# Mutating a nanobody against a DUF7683 domain-containing protein

The target is a DUF7683 domain-containing protein from Gammaproteobacteria.

Target sequence: MIFSVMGFHPGRDELVFEHGISLSVADLTPVMQWTNTNECIGVDFRLTAAQALEIERLASVVFPEGLDLYLTSSG

Starting nanobody, numbered sequentially rather than by an antibody scheme: QLQLVESGGGLVQAGGSLRLSCTASGSVRTMGWFRQGPGKEREFVASINVFTGKIYYVDSVKGRFTISRDNAKNTLYLQMNSLKSEDTAVYYCAATPRNHGGNGLHWGKGTRVTVSS

The predicted pose of the binder on its target:
């Protein structure tokens, strides 16, 4: 399981940012408040500002400002 | 409201092939397939991210199933080859809407696949 953050300009359909993050399901579960494994596999999630900041802290990354951010997975 | 319509299920002999289709009524970010076998919990099968093109398969189907998407038709396919009896399940299309509002999967009603000996 590999996680990434995707970024879009608000109201636009073109992906302008993608960055892999070295976090596990266990690292992300408290941030995303997932209650079962089916919630995190094969799905993407719109990140709140608070969730994005916590992911930045945990993964030691900085996301571009002003984007709609989504957490996605692949494997 | 996003709607997902599956088709292509049926009865097939072990070793045979089927191709499932799922058409979405609106824009999506991720589309995928889940399945639920008799007496089992629903399990993930495969997904594709519409924007990155990245694909994920559960190990039990790698090398046998191929997920693909026709962007112009907003349609997801699952080509299932070398089918085994353990592949018998109701197959559900699932997707996350592209809109900036909600999280979570939207689900189709499912299409039944039966693999006989």
């Amino acid at each position: 399981m590999i996680f990434s953050v995707m970024g879009f300009h608000p109201g636009r359909d073109e992906l302008v940012f993608e960055h892999g993050i070295s976090l596990s399901v266990a690292d992300l579960t408290p941030v995303m408040q997932w209650t079962n494994t089916n919630e995190c596999i094969g799905v993407d999630f719109r990140l709140t500002a608070a969730q994005a900041l916590e992911i930045e802290r945990l993964a030691s990354v900085v996301f571009p400002e002003g984007l709609d951010l989504y957490l996605t997975s692949s494997g | 409201q996003l709607q997902l319509v599956e088709s292509g299920g049926g009865l097939v002999q072990a070793g045979g092939s089927l191709r499932l289709s799922c058409t979405a009524s609106g824009s999506v970010r991720t589309m995928g397939w889940f399945r639920q076998g008799p007496g089992k919990e629903r399990e993930f099968v495969a997904s594709i991210n519409v924007f990155t093109g990245k694909i994920y398969y559960v190990d039990s189907v790698k090398g046998r199933f191929t997920i693909s998407r026709d962007n112009a038709k907003n349609t997801l396919y699952l080509q299932m080859n070398s089918l085994k009896s353990e592949d018998t399940a109701v197959y559900y299309c699932a997707a996350t809407p592209r809109n900036h509002g909600g999280n979570g999967l939207h689900w189709g009603k499912g299409t039944r696949v039966t693999v006989s000996s």

All structures and outcomes here come from computation, and none has been measured in an experiment.

## Trial 1: T96D

What happens when T96D puts an acid near the start of the nanobody's CDR3 loop?

Predicted binding is reduced, and the starting sequence remains the working design. Neither version can be placed reliably on the target, so there are no contacts to explain the difference.

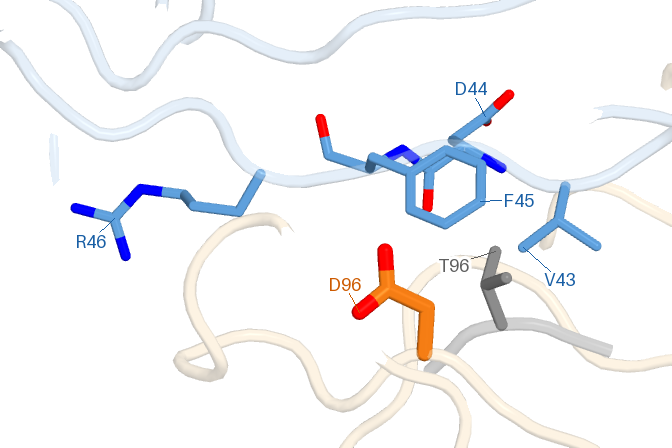
T96D with target V43, D44, F45 and R46; close-ups show the old side chain in gray, the new one in orange and target residues in blue. Dashes in these pictures mark polar contacts in a single prediction; the text counts only contacts that most of the models share.

## Trial 2: T96N

How does a neutral amide, T96N, fare at the same position?

Predicted binding is essentially unchanged, and threonine stays. The variant does settle into a defined position, with N96 against target V43 and D44 and hydrogen-bonded to the latter's backbone, but this brings no clear advantage.

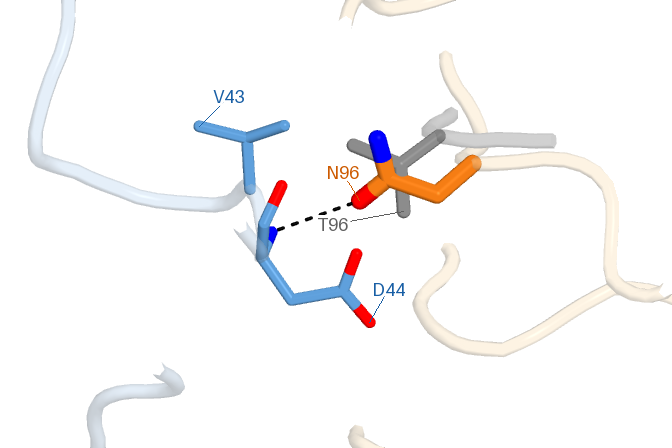
T96N with target V43 and D44.

## Trial 3: T52N, K54R and H100W

What comes of combining T52N and K54R in CDR2 with H100W in CDR3?

The variant is expected to bind about as well as the working design, and the mutations are not kept. Its placement is still uncertain, so their individual effects cannot be read.

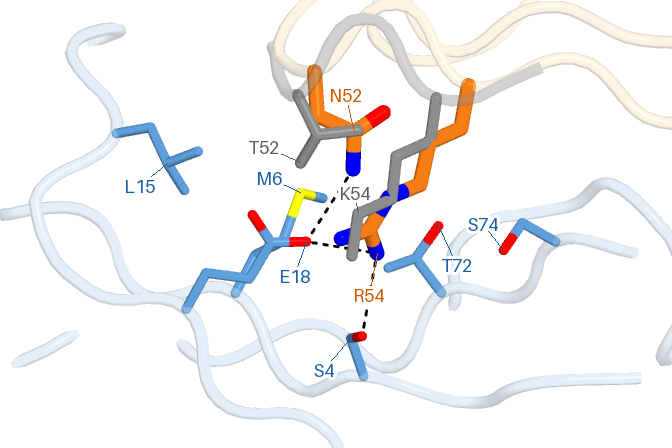
K54R and T52N with target S4, M6, L15, E18, T72 and S74.

## Trial 4: T30D

What does a negative charge in CDR1, T30D, do?

It gives a poorer predicted binder and is dropped. Aspartate replaces threonine's methyl and hydroxyl with a group that is costly to bury, but without a dependable model of either complex the cause remains open.

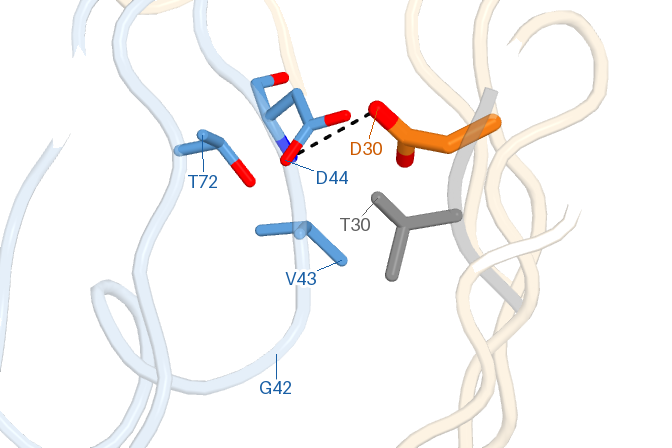
T30D with target G42, V43, D44 and T72.

## Trial 5: T30I, F51Y and I55T

How does the design respond to T30I in CDR1 together with F51Y and I55T in CDR2?

The modelled interface improves greatly, and all three mutations enter the working design. The nanobody now has a well-defined placement. Its I30 rests against target D44, while Y51 lies against target F8, D13 and L15 and hydrogen-bonds to D13. Tyrosine suits this mixed patch, keeping a ring for the nonpolar residues and adding a hydroxyl for the acid. Binder T55 makes a main-chain hydrogen bond with the backbone of target G75, which does not in itself require threonine. The gain belongs to the three mutations jointly.

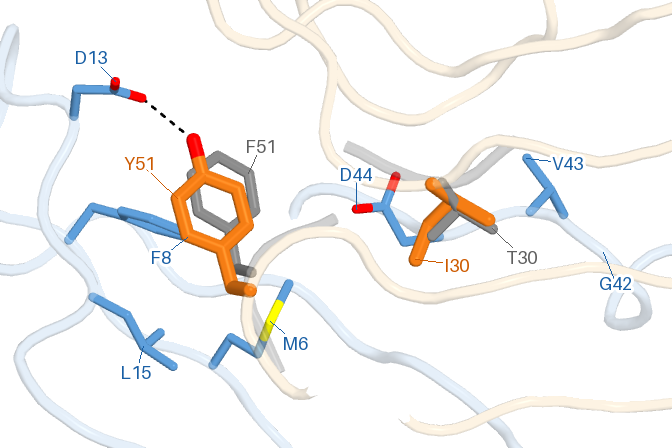
F51Y and T30I with target M6, F8, D13, L15, G42, V43 and D44.

## Trial 6: Y56I, T96Y and R98N

What follows from Y56I, just after CDR2, combined with T96Y and R98N in CDR3?

Predicted binding is sharply reduced, and the set is discarded. Binder Y56 touches target M1, I41, S74 and G75, whereas isoleucine reaches S73 and S74. Binder Y96 stays against target V43 and D44 but lacks threonine's hydrogen bond to D44. Binder N98 exchanges arginine's salt bridge with target D13 and bond to the R12 backbone for a bond to the D13 backbone.

The salt bridge from binder K54 to target E18 also disappears. Lost charge pairing may outweigh the contacts gained elsewhere, though no mutation is tested alone here.

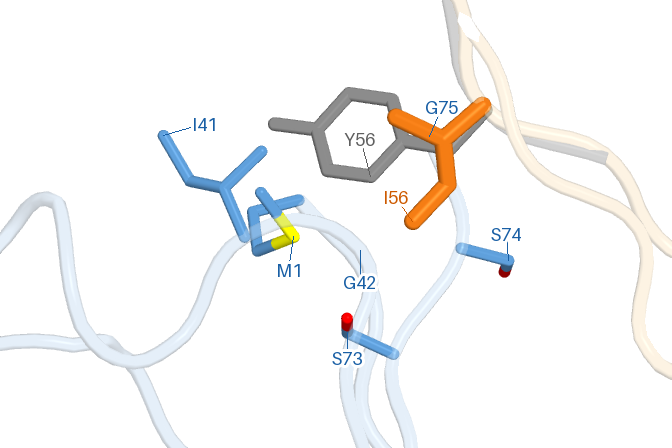
Y56I with target M1, I41, G42, S73, S74 and G75.

## Trial 7: S27A

What is the effect of S27A, which removes a hydroxyl from CDR1?

The modelled interface deteriorates, so serine stays. S27 only grazes target D13, and alanine makes no lasting contact. Binder R98 also loses its hydrogen bond to the target's R12 backbone, suggesting that serine supports this region indirectly.

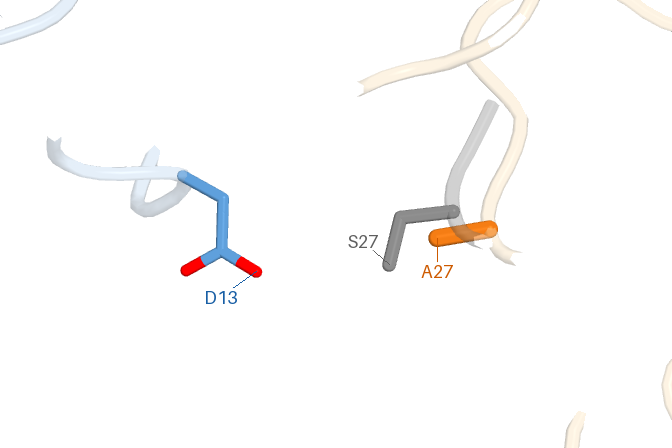
S27A with target D13.

## Trial 8: R29Y, G104V and L105T

How do R29Y in CDR1 and G104V and L105T in CDR3 perform together?

The variant is expected to be a much weaker binder and is set aside. Binder R29 lies against target D44 and Y70 and forms a salt bridge with D44; tyrosine instead touches and hydrogen-bonds to target D13. Binder L105 and, marginally, G104 touch target V43, but neither replacement holds a contact.

New hydrogen bonds form elsewhere, yet binder I30 loses its packing with target D44, and binder T96 with target V43. A loosened hold on this patch plausibly explains the combined result.

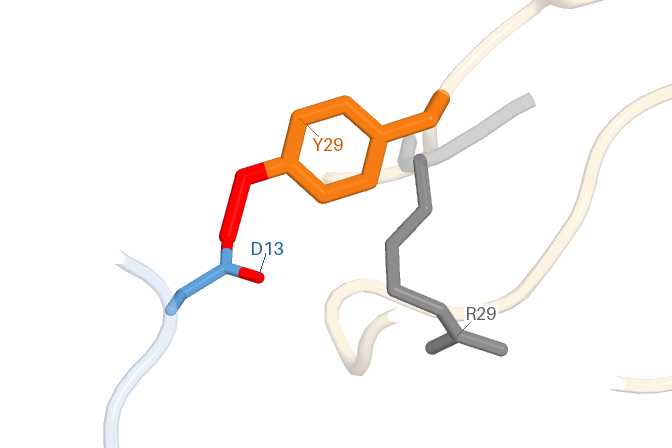
R29Y with target D13, the old binder laid onto the new pose.

## Trial 9: I30S

What happens when I30S makes this CDR1 side chain small and polar?

Predicted binding falls steeply, and isoleucine is retained. I30 rests against target D44, whereas the serine variant has no reliable placement at all. Nonpolar bulk here seems to help seat the nanobody, consistent with the earlier result for aspartate.

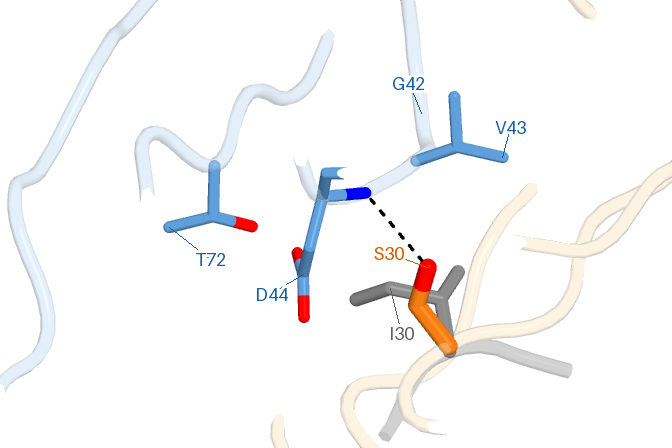
I30S with target G42, V43, D44 and T72.

## Trial 10: G102M

What does adding a side chain in CDR3 through G102M do?

The result is a poorer predicted binder, so glycine stays. Neither residue has a persistent contact with the target, but binder T52 loses its packing against target E18. The loop may need glycine's flexibility, although the contacts do not establish this.

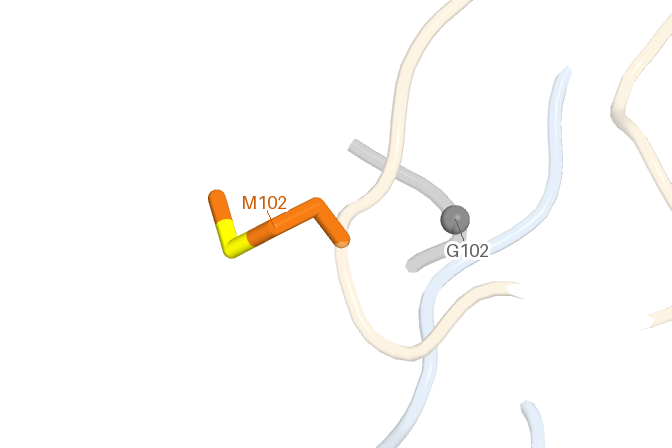
G102M, the old binder laid onto the new pose, with no target residue close enough to draw.

## Trial 11: R98D

How does reversing a CDR3 charge with R98D affect the design?

The modelled interface deteriorates severely, and the mutation is rejected. R98 lies against target F8, hydrogen-bonds to the R12 backbone and forms a salt bridge with D13. With aspartate, the complex is no longer well defined. The short acid probably cannot reach the same partners and may be repelled by target D13.

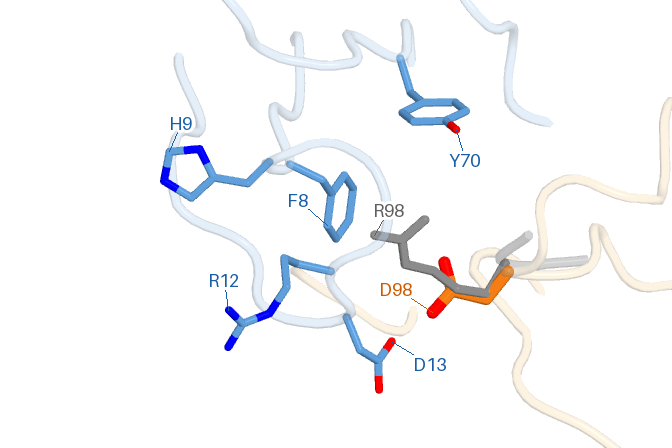
R98D with target F8, H9, R12, D13 and Y70, the variant laid onto the earlier design's pose.

## Trial 12: N99Y

What does an aromatic ring at the next CDR3 position, N99Y, bring?

Predicted binding is improved, and N99Y joins the working design. Asparagine has no stable contact, while tyrosine meets target G11 and hydrogen-bonds to the backbone of R12 and D13. Its greater length appears to bridge the gap to this loop. Other binder residues gain too: R29 touches target F8, I30 reaches target V43, and R98 hydrogen-bonds to target Y70.

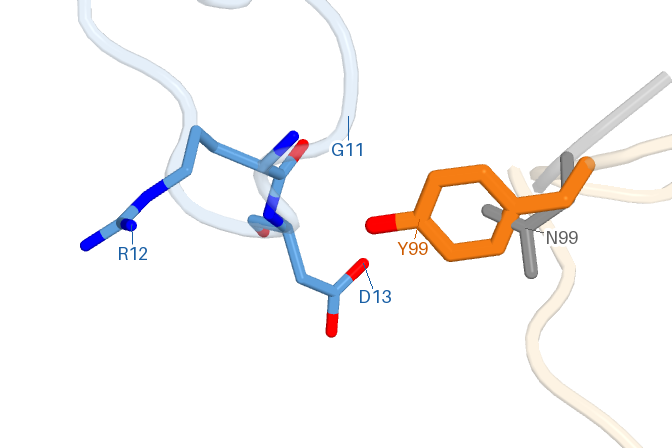
N99Y with target G11, R12 and D13.

## Trial 13: L105Y

How does tyrosine fare near the end of CDR3, as L105Y?

It makes a far poorer predicted binder, and leucine stays. Tyrosine keeps leucine's contact with target V43 and adds packing and a backbone hydrogen bond at target G42. However, binder T96 loses touch with V43. The larger ring may disturb the fit around that valine, though the contacts only partly explain so large a loss.

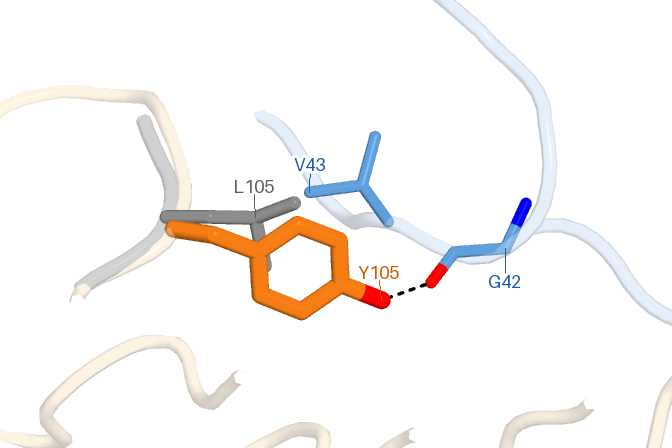
L105Y with target G42 and V43.

## Trial 14: I30T, T96I and Y99G

What results from I30T in CDR1 alongside T96I and Y99G in CDR3?

Predicted binding is greatly reduced, and none is carried forward. In the working design, I30 and T96 both cover target V43 and D44, with T96 hydrogen-bonded to D44, while Y99 holds the target's G11–D13 loop. The variant cannot be placed with confidence. Altering both regions at once is a likely cause, but each mutation's share is unknown.

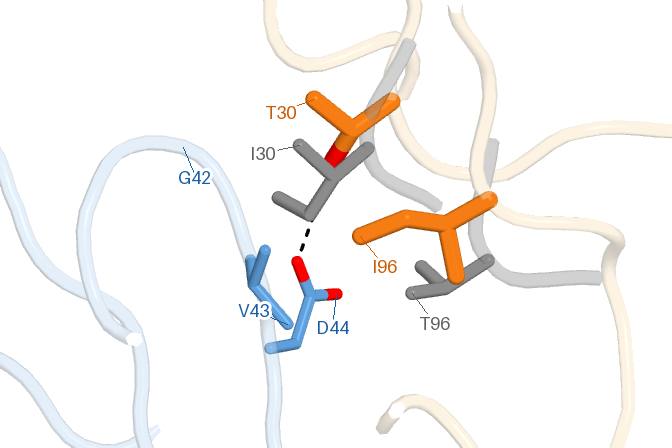
T96I and I30T with target G42, V43 and D44.

## Trial 15: Y56L

What happens when Y56L swaps the ring just after CDR2 for a smaller aliphatic side chain?

The variant is expected to be a stronger binder and becomes the working design. Of tyrosine's contacts with target M1, I41, S74 and G75, leucine keeps only S74, and binder R29 loses target F8. These losses do not explain the gain; perhaps leucine fits more easily beside the end of the target chain. The similar Y56I was tried only with two other mutations, which may account for that trial's decline.

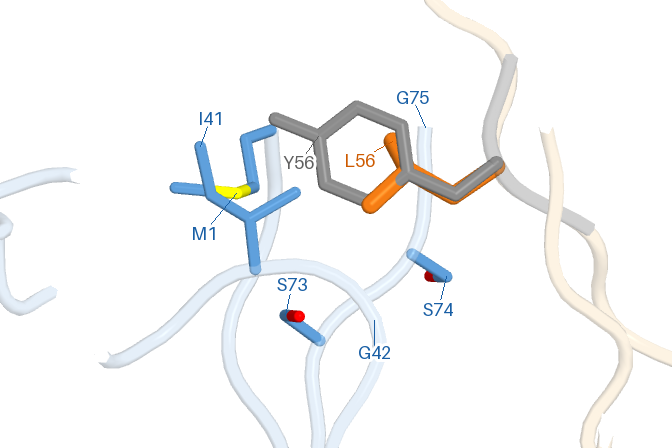
Y56L with target M1, I41, G42, S73, S74 and G75.

## Trial 16: G104A

What is the effect of adding a methyl group in CDR3 with G104A?

The modelled interface deteriorates, and glycine is kept. G104 brushes target V43, whereas alanine has no consistent contact. Binder T96 also loses its packing against target D44, and binder Y99 its bond to the target's D13 backbone. Glycine may permit a loop shape that positions both residues.

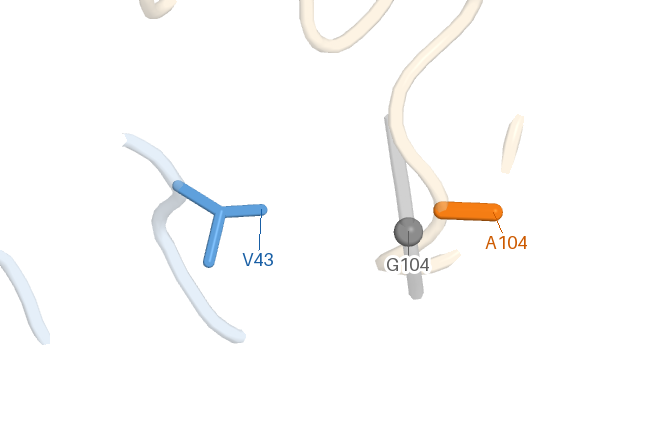
G104A with target V43.

## Trial 17: Y51P

How does the design respond to a proline in CDR2, Y51P?

It is expected to be a far weaker binder, so tyrosine stays. Proline still touches target F8 and L15 and adds M6, but gives up the packing and hydrogen bond with D13. Despite some new contacts nearby, binder R29, T96 and Y99 also lose interactions. Nonpolar contact alone seems insufficient here, and proline may additionally reshape the loop.

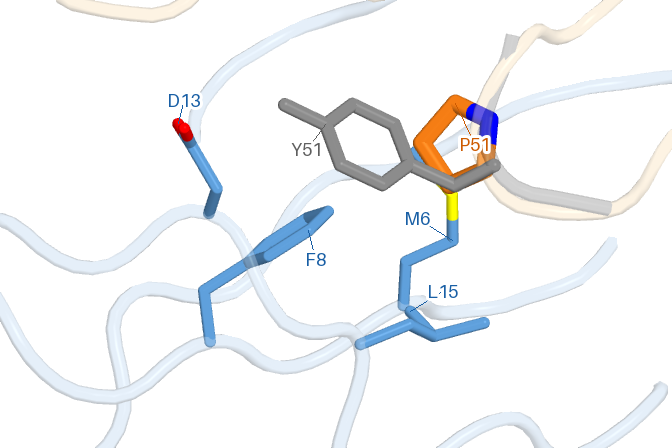
Y51P with target M6, F8, D13 and L15.

## Trial 18: R98P

What does proline do in CDR3, as R98P?

Predicted binding is much reduced, and arginine remains. Proline keeps none of arginine's interactions with target F8, R12 and D13. Binder T96 also loses its hydrogen bond and packing with target D44, and new contacts at target G75 and F8 do not compensate. Like asparagine and aspartate, proline lacks the reach and positive charge that this position appears to need.

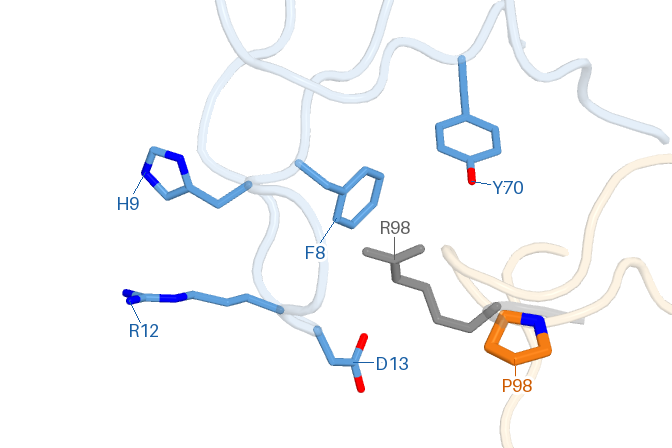
R98P with target F8, H9, R12, D13 and Y70.

## The design with T30I, F51Y, I55T, Y56L and N99Y

The best design overall comes from trial 15. It is a far better predicted binder than the starting nanobody, and its interface is modelled with confidence.

Final sequence: QLQLVESGGGLVQAGGSLRLSCTASGSVRIMGWFRQGPGKEREFVASINVYTGKTLYVDSVKGRFTISRDNAKNTLYLQMNSLKSEDTAVYYCAATPRYHGGNGLHWGKGTRVTVSS

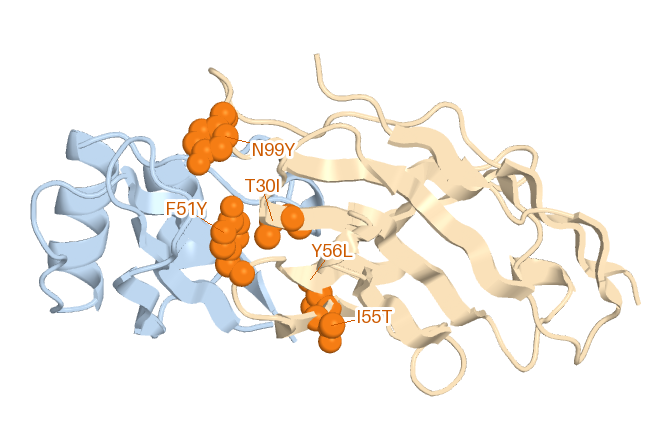
The whole final complex, with the target in pale blue, the binder in pale orange and side chains that differ from the start as orange spheres.

## What this target wants from a binder

The predictions favor a binder that pairs the target's acids with positive side chains and covers the nonpolar surface beside them. Around target F8 and D13, this means a long, basic arginine at binder position 98 and tyrosines at 51 and 99, which offer both packing and hydrogen bonds.

Around target V43 and D44, the favored binder residues are R29 for a salt bridge, aliphatic I30 and L105 for packing, and a small hydrogen-bonding residue such as T96. Binder K54 pairs with target E18, binder T55 bonds to target G75 through the backbone, and leucine is preferred over tyrosine at 56. Positions 29, 54 and 55 were changed only in combinations, so their needs are less certain. Binder F44, against target I41 and G42, and binder N103, against target F45 and R46, extend the interface but were never varied.

The predictions argue against small polar residues at binder position 30, acids at 30, 96 or 98, proline at 51 or 98, and tyrosine at 105. They also favor keeping binder S27, G102 and G104, which hardly touch the target yet appear to support the residues that do.